# Editing a nanobody against a Streptomyces DUF3224 protein

The target, a DUF3224 domain-containing protein from an unclassified Streptomyces, possibly one domain of it: MVGETGGTCTTTRVALGGAEECVVTYTLPGGQLTVQGMVFGHLNEGPPPSFDNAITGGTGEFDRARGSVHAETTGRGERCFTIDLYR

The starting nanobody: QVQLQESGGGLVQAGGSLRLSCAASGGSLGSLGIAWFRQAPGKAREFAAGINTLLMTLDYEDSVKGRFTISRDNAKNTMYLQMNSLKPEDTAVYYCAAESRYHFSSSLRSSRFAYWGKGTQVTVSS

Folding the sequences together gives this model.
Amino acid sequence: MVGETGGTCTTTRVALGGAEECVVTYTLPGGQLTVQGMVFGHLNEGPPPSFDNAITGGTGEFDRARGSVHAETTGRGERCFTIDLYR
Amino acid sequence: QVQLQESGGGLVQAGGSLRLSCAASGGSLGSLGIAWFRQAPGKAREFAAGINTLLMTLDYEDSVKGRFTISRDNAKNTMYLQMNSLKPEDTAVYYCAAESRYHFSSSLRSSRFAYWGKGTQVTVSS
């Protein structure tokens, strides 16, 4: 079973590589995490941009979660998300 | 805190099989990313196989694909590494590792593991 991630992004600027605001929900074993923030450079050529967005909440095991999600493209070309929750 | 204990290592002839176990105590493995690493003499520790529980995906280093199978039994709070068609190059100390619930990644190869076992020796003779 593979977790699902869904969300919407609204373009706020098309110049200078673009800017968009995203609201995303991660469906994980044990519950969901809600994530929000800006992504810059998504219209530039090359790999998808790296970003850090805020974890604004969660359900189940992640009830009341806060923290951050870091996204990057690895040296192997894979898209990697790292979740860092406050204790 | 989660504590990990490996077992099942030993001496085996090339072409043989072994099954390693990693039993956890002090906490559940069920929602954590888990992996086996190995360290051959004179070499750096390297990823061998893992289960990304968050994505429910399996990941294998190319050199072990098709020969090794990672699995987990949540009722026993234990993960396993079935190693078939063993080669002398598989000789190493094998370590089990687990992520914490506070810092985890969609890629186990890039992840920072919070919990490590002490290791179990696997020796494959010609």

Numbering is sequential along each chain. All structures and outcomes here are computed, not measured, and real binding may differ.

The binder's CDR3 runs along a target strand, its residues 102, 104 and 106 forming backbone hydrogen bonds with target Leu85, Ile83 and Phe81. CDR2 rests on target Leu28 and Pro29. Each round edits the baseline, the best design so far. Edited residues are the binder's, and their contact partners are the target's.

## Round 1: Tyr102→Leu + Phe104→Leu

Tyr102 lies against Leu85, Tyr86 and Arg87, and Phe104 against Leu28, Phe62 and Ile83. The variant ranks far worse, with no reliable placement on the target. Leucine is hydrophobic but may cover too little of the surface these rings span.

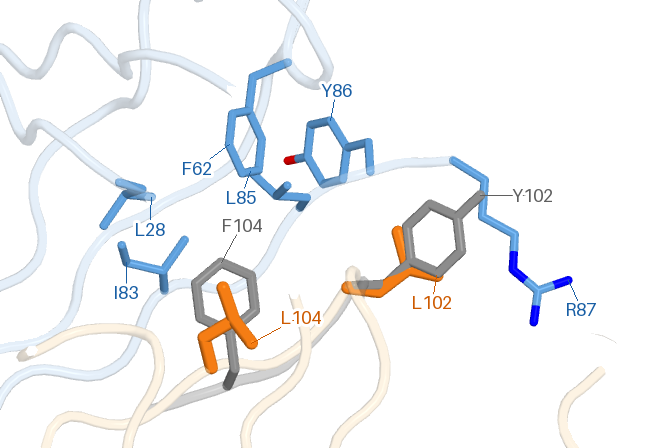
Tyr102→Leu + Phe104→Leu near target Leu28, Phe62, Ile83 and Leu85, with old side chains gray, new ones orange and target residues blue. In every panel, a dashed line is a polar contact in that particular model; only those that persist from model to model count as bonds in the text.

## Round 2: Met56→Phe + Phe104→His + Ser107→Thr

Met56 touches Pro29, Phe104 occupies its hydrophobic patch, and Ser107 meets Cys80. The combination is computed to be strongly unfavorable, and its pose is uncertain. Histidine's polar ring may suit that patch poorly, though the other edits could contribute.

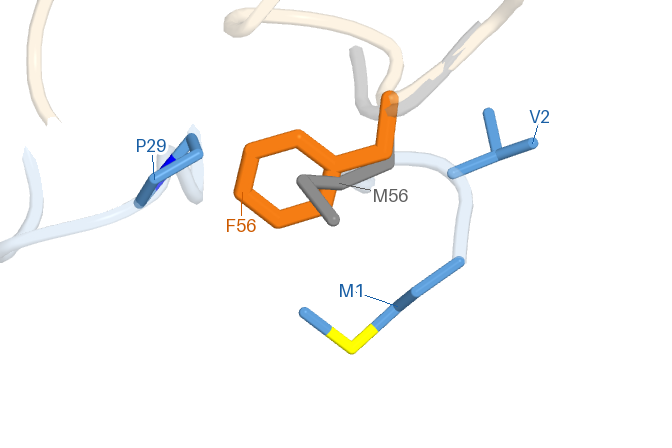
Met56→Phe beside target Met1, Val2 and Pro29.

## Round 3: Leu54→Val + Glu99→Asp + Phe104→Leu

Leu54 and Phe104 both contact Leu28, while Glu99 has no steady partner. This design is predicted to bind much worse, and no dependable complex emerges. Shrinking two side chains around Leu28 plausibly leaves a gap.

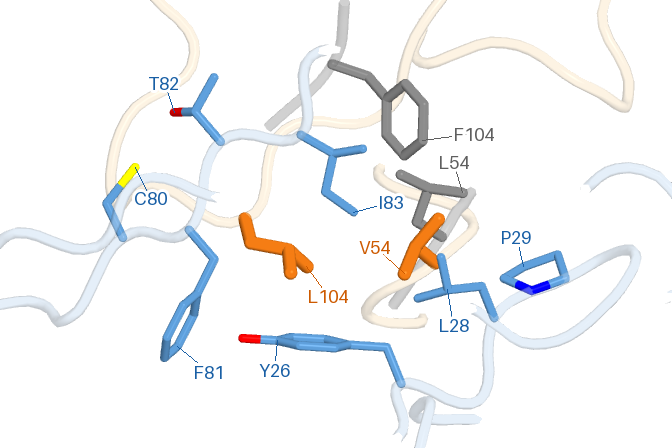
Phe104→Leu + Leu54→Val with target Tyr26, Leu28 and Ile83.

## Round 4: Ser105→His + Ser106→Arg

Both serines hydrogen-bond to the Phe81 backbone, and Ser105 also touches Thr82. The modelled interaction gets much weaker, leaving the binder's position unresolved. Large side chains may not fit where the backbones run so close.

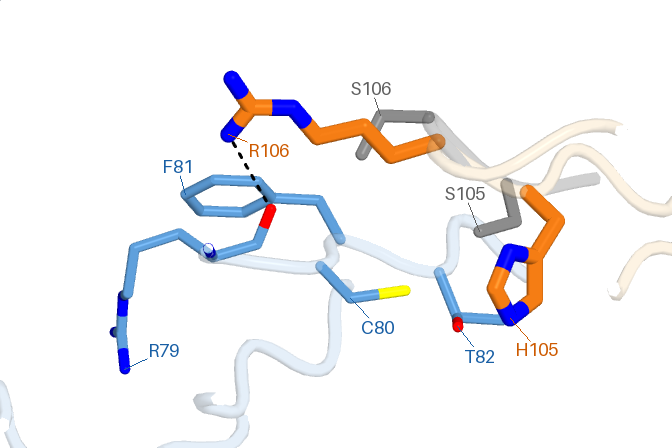
Ser105→His + Ser106→Arg along target Arg79 to Thr82.

## Round 5: Ser105→Asn + Ser107→Asn

Ser105 bonds to Phe81 and touches Thr82, and Ser107 sits on Cys80. The pair ranks worse. Asn105 hydrogen-bonds to Thr82 instead of Phe81, and Asn107 only grazes Cys80. Binder His103 loses Thr82, while Ser31 gains a hydrogen bond to Glu61. The larger amides seem to loosen the fit along the strand.

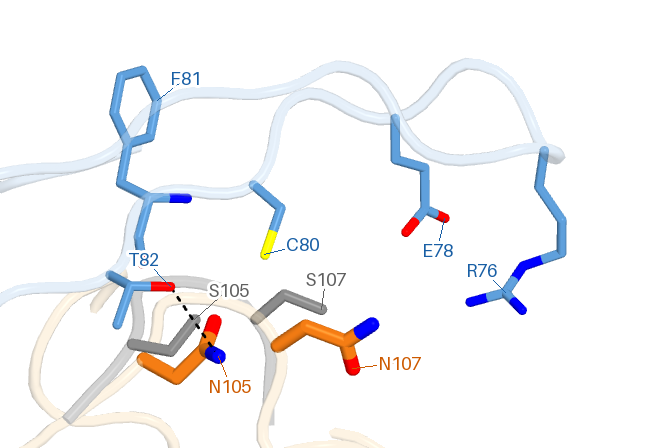
Ser105→Asn + Ser107→Asn near target Cys80, Phe81 and Thr82.

## Round 6: Ser31→Asp + Leu54→Met

Ser31, in CDR1, hardly reaches Glu61, and Leu54 contacts Leu28. The change is computed to be favorable and becomes the baseline.

Asp31 rests on Pro29, and Met54 reaches Tyr26 and Ile83 as well as Leu28. Binder His103 gains Asp84, while Met56 loses Pro29 and Tyr102 loses Tyr86. Methionine's longer, flexible chain may fill the hydrophobic patch better, but neither edit is tested alone.

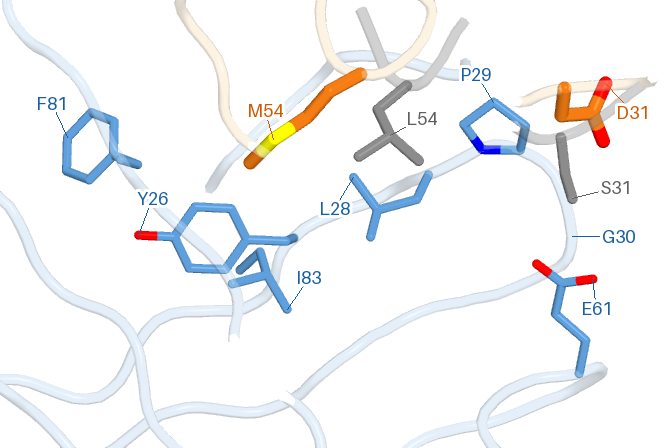
Leu54→Met + Ser31→Asp with target Tyr26, Leu28, Pro29, Glu61 and Ile83.

## Round 7: Asp31→Leu + Arg101→Leu + Ser105→Gly

Asp31 touches Pro29, Arg101 hydrogen-bonds to the Glu61 backbone, and Ser105 now bonds to both Phe81 and Thr82. The result is far inferior by the score and lacks a trustworthy pose. Leucine cannot make arginine's hydrogen bond, and glycine may leave the loop too flexible.

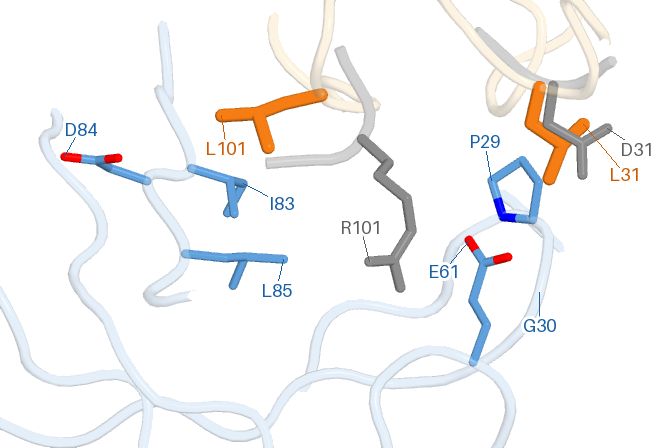
Asp31→Leu + Arg101→Leu near target Pro29, Glu61 and Leu85.

## Round 8: Ser107→Pro + Arg109→Tyr

Ser107 contacts Cys80, and Arg109 lies against the similarly charged Arg76. Predicted binding is much worse, with no settled arrangement. Proline may distort the loop beside the paired backbones, masking any benefit from removing the repulsion.

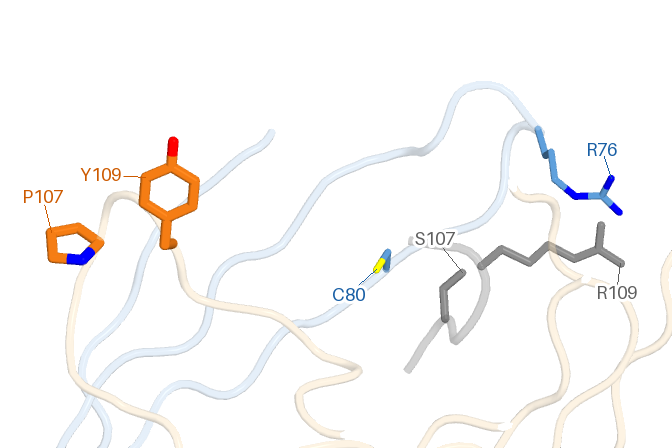
Ser107→Pro + Arg109→Tyr beside target Arg76 and Cys80.

## Round 9: Asp31→Ser + Arg101→Lys + Tyr102→Gly

Asp31 meets Pro29, Arg101 bonds to Glu61, and Tyr102 covers Leu85 and Arg87. The variant ranks far worse and cannot be placed with confidence. Serine is the starting residue at 31, so suspicion falls on the lost ring and on lysine's shorter reach.

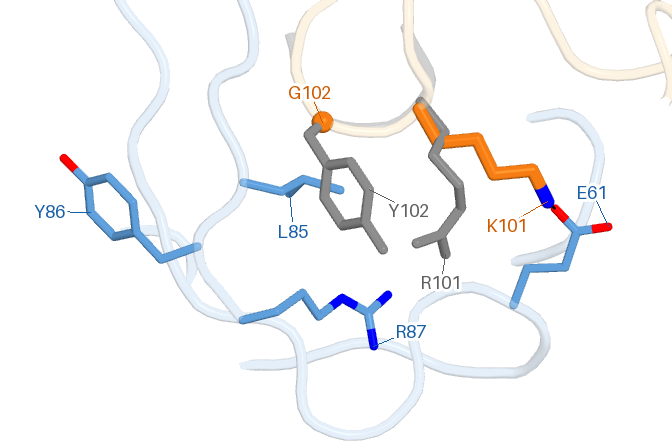
Tyr102→Gly + Arg101→Lys with target Glu61, Leu85, Tyr86 and Arg87.

## Round 10: Thr53→Ile + Arg101→Asn + Phe104→Val

Thr53 only brushes Val2 and Pro29, Arg101 bonds to Glu61, and Phe104 contacts Leu28, Phe62 and Ile83. The modelled interaction weakens sharply, and the pose becomes doubtful. Asparagine and valine are probably too short to replace these contacts.

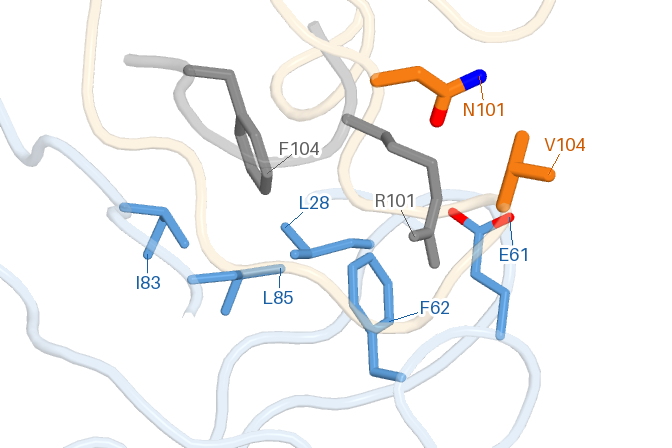
Phe104→Val + Arg101→Asn near target Leu28, Glu61, Phe62 and Ile83.

## Round 11: Tyr102→Lys + Ser106→Met + Arg109→Gly

Tyr102 covers Leu85 and Arg87, Ser106 bonds to Phe81, and Arg109 adjoins Arg76. These edits are computed to be very unfavorable, giving no credible complex. Lysine brings positive charge near Arg87, and methionine lacks serine's hydroxyl, so either could be responsible.

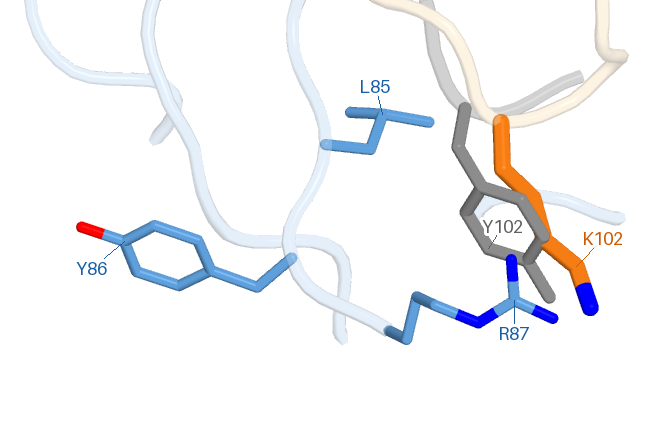
Tyr102→Lys beside target Leu85, Tyr86 and Arg87.

## Round 12: Thr53→Gly + Arg109→Tyr

Thr53 makes only glancing contact with Val2 and Pro29, and Arg109 sits against Arg76. The design ranks far worse, its placement uncertain. The contacts do not explain this well. Tyr109 also appears in round 8, but never alone.

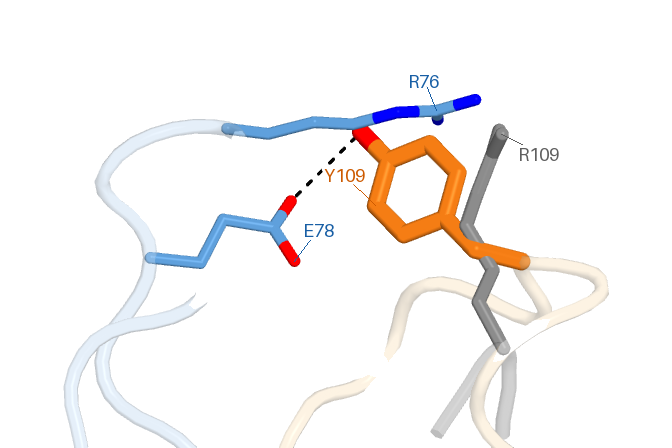
Arg109→Tyr near target Arg76 and Glu78.

## Round 13: Ser105→His + Arg109→Asp

Ser105 bonds to Phe81 and Thr82, and Arg109 faces Arg76. The pair is predicted to bind far worse, without a reliable pose. Aspartate could in principle attract Arg76, but His105 may crowd the strand, as suspected in round 4.

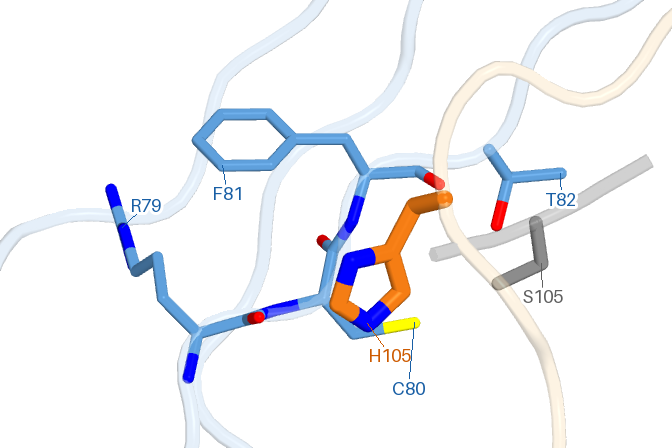
Ser105→His along target Arg79 to Thr82.

## Round 14: Arg101→Gln + Ser106→Leu + Arg109→Thr

Arg101 and Ser106 hydrogen-bond to Glu61 and Phe81 respectively, and Arg109 touches Arg76. By the score this variant is much inferior, and its binding mode is unresolved. Glutamine drops the charge near Glu61, while leucine may be too bulky and nonpolar for position 106.

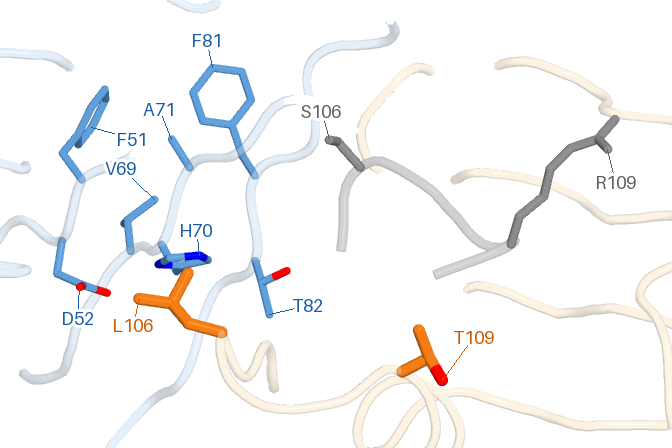
Ser106→Leu + Arg109→Thr with target Phe51, Ala71, Phe81 and Thr82.

## Round 15: Thr53→Trp + Ser105→Ala + Ser110→Asn

Thr53 skims Val2 and Pro29, Ser105 bonds to Phe81 and Thr82, and Ser110 scarcely meets Thr74 and Cys80. The modelled interaction gets stronger, and this design becomes the baseline.

Trp53 lies against Pro29 and Phe62, Ala105 keeps the Thr82 contact without hydrogen bonds, and Asn110 settles on Thr74. Binder Met56 regains Pro29, while Phe104 gives up Phe62. The broad indole probably adds hydrophobic contact, although the three edits share the credit. Position 105 seems to need small size more than a hydroxyl.

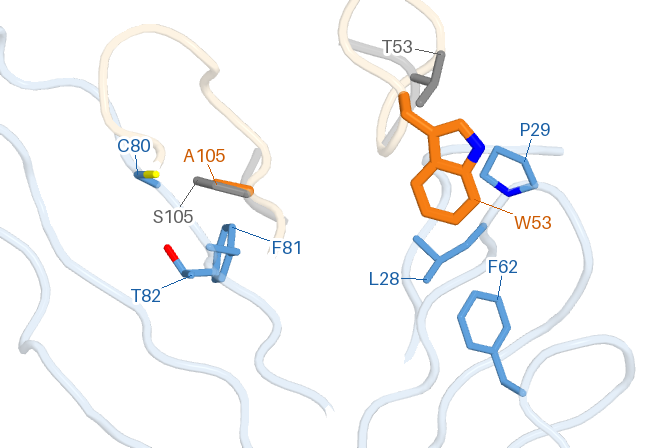
Ser105→Ala + Thr53→Trp near target Pro29, Phe62, Phe81 and Thr82.

## Round 16: Tyr102→Asp + Phe104→Gln + Ser106→Glu

These three residues pair with the target backbone, and the rings also cover Leu85, Arg87, Leu28 and Ile83. The variant ranks far worse, with no convincing pose. Charged and polar groups are likely costly to bury here.

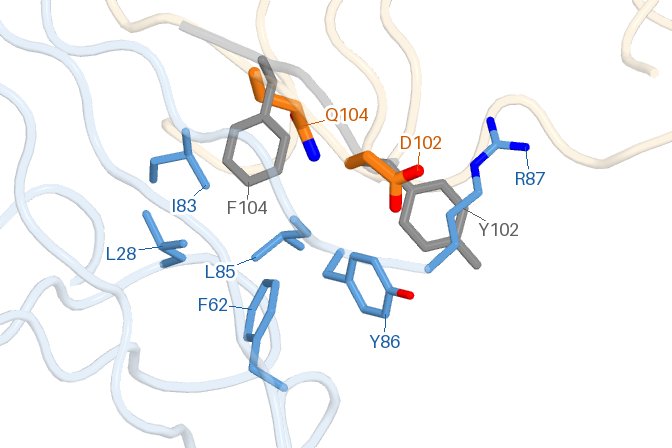
Phe104→Gln + Tyr102→Asp with target Leu28, Ile83, Leu85 and Arg87.

## Round 17: Leu55→Tyr + Tyr102→Gly + Phe104→Ile

Leu55 lightly touches Val2 and Gly3, Tyr102 covers Leu85 and Arg87, and Phe104 contacts Leu28 and Ile83. Predicted binding is far worse, and the complex is poorly defined. Losing both rings is again a plausible cause.

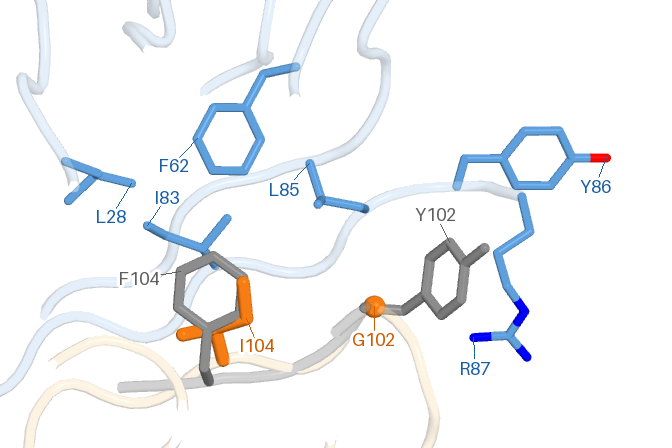
Phe104→Ile + Tyr102→Gly near target Leu28, Ile83, Leu85 and Arg87.

## The resulting design

The best design comes from round 15: QVQLQESGGGLVQAGGSLRLSCAASGGSLGDLGIAWFRQAPGKAREFAAGINWMLMTLDYEDSVKGRFTISRDNAKNTMYLQMNSLKPEDTAVYYCAAESRYHFASSLRNSRFAYWGKGTQVTVSS

It carries Ser31→Asp + Thr53→Trp + Leu54→Met + Ser105→Ala + Ser110→Asn and ranks far better than the start. Its interface is confidently predicted and includes a salt bridge from binder Arg101 to target Glu61.

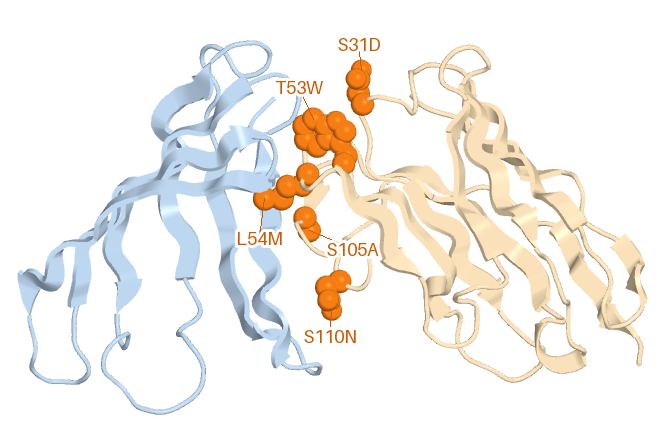
The final complex, target pale blue and binder pale orange, with side chains that differ from the start as orange spheres.

## What this target wants

The predictions favor a CDR3 that pairs with the target backbone at Phe81, Ile83 and Leu85. They favor aromatic rings at binder positions 102 and 104, arginine at 101 for target Glu61, and small residues along the strand: alanine or serine at 105, and serine at 106 and 107. In CDR2, they favor large hydrophobic side chains, Trp53 and Met54, over target Tyr26, Leu28, Pro29, Phe62 and Ile83. Binder Asp31 and Asn110 accompany the gains, with unknown individual effects.

They disfavor replacing the two CDR3 rings or Arg101, and adding bulk at 105 to 107. Binder Arg109 looks mismatched beside target Arg76, yet every variant replacing it ranks far worse. Because every edit is made alongside others, these preferences remain inferences from combinations.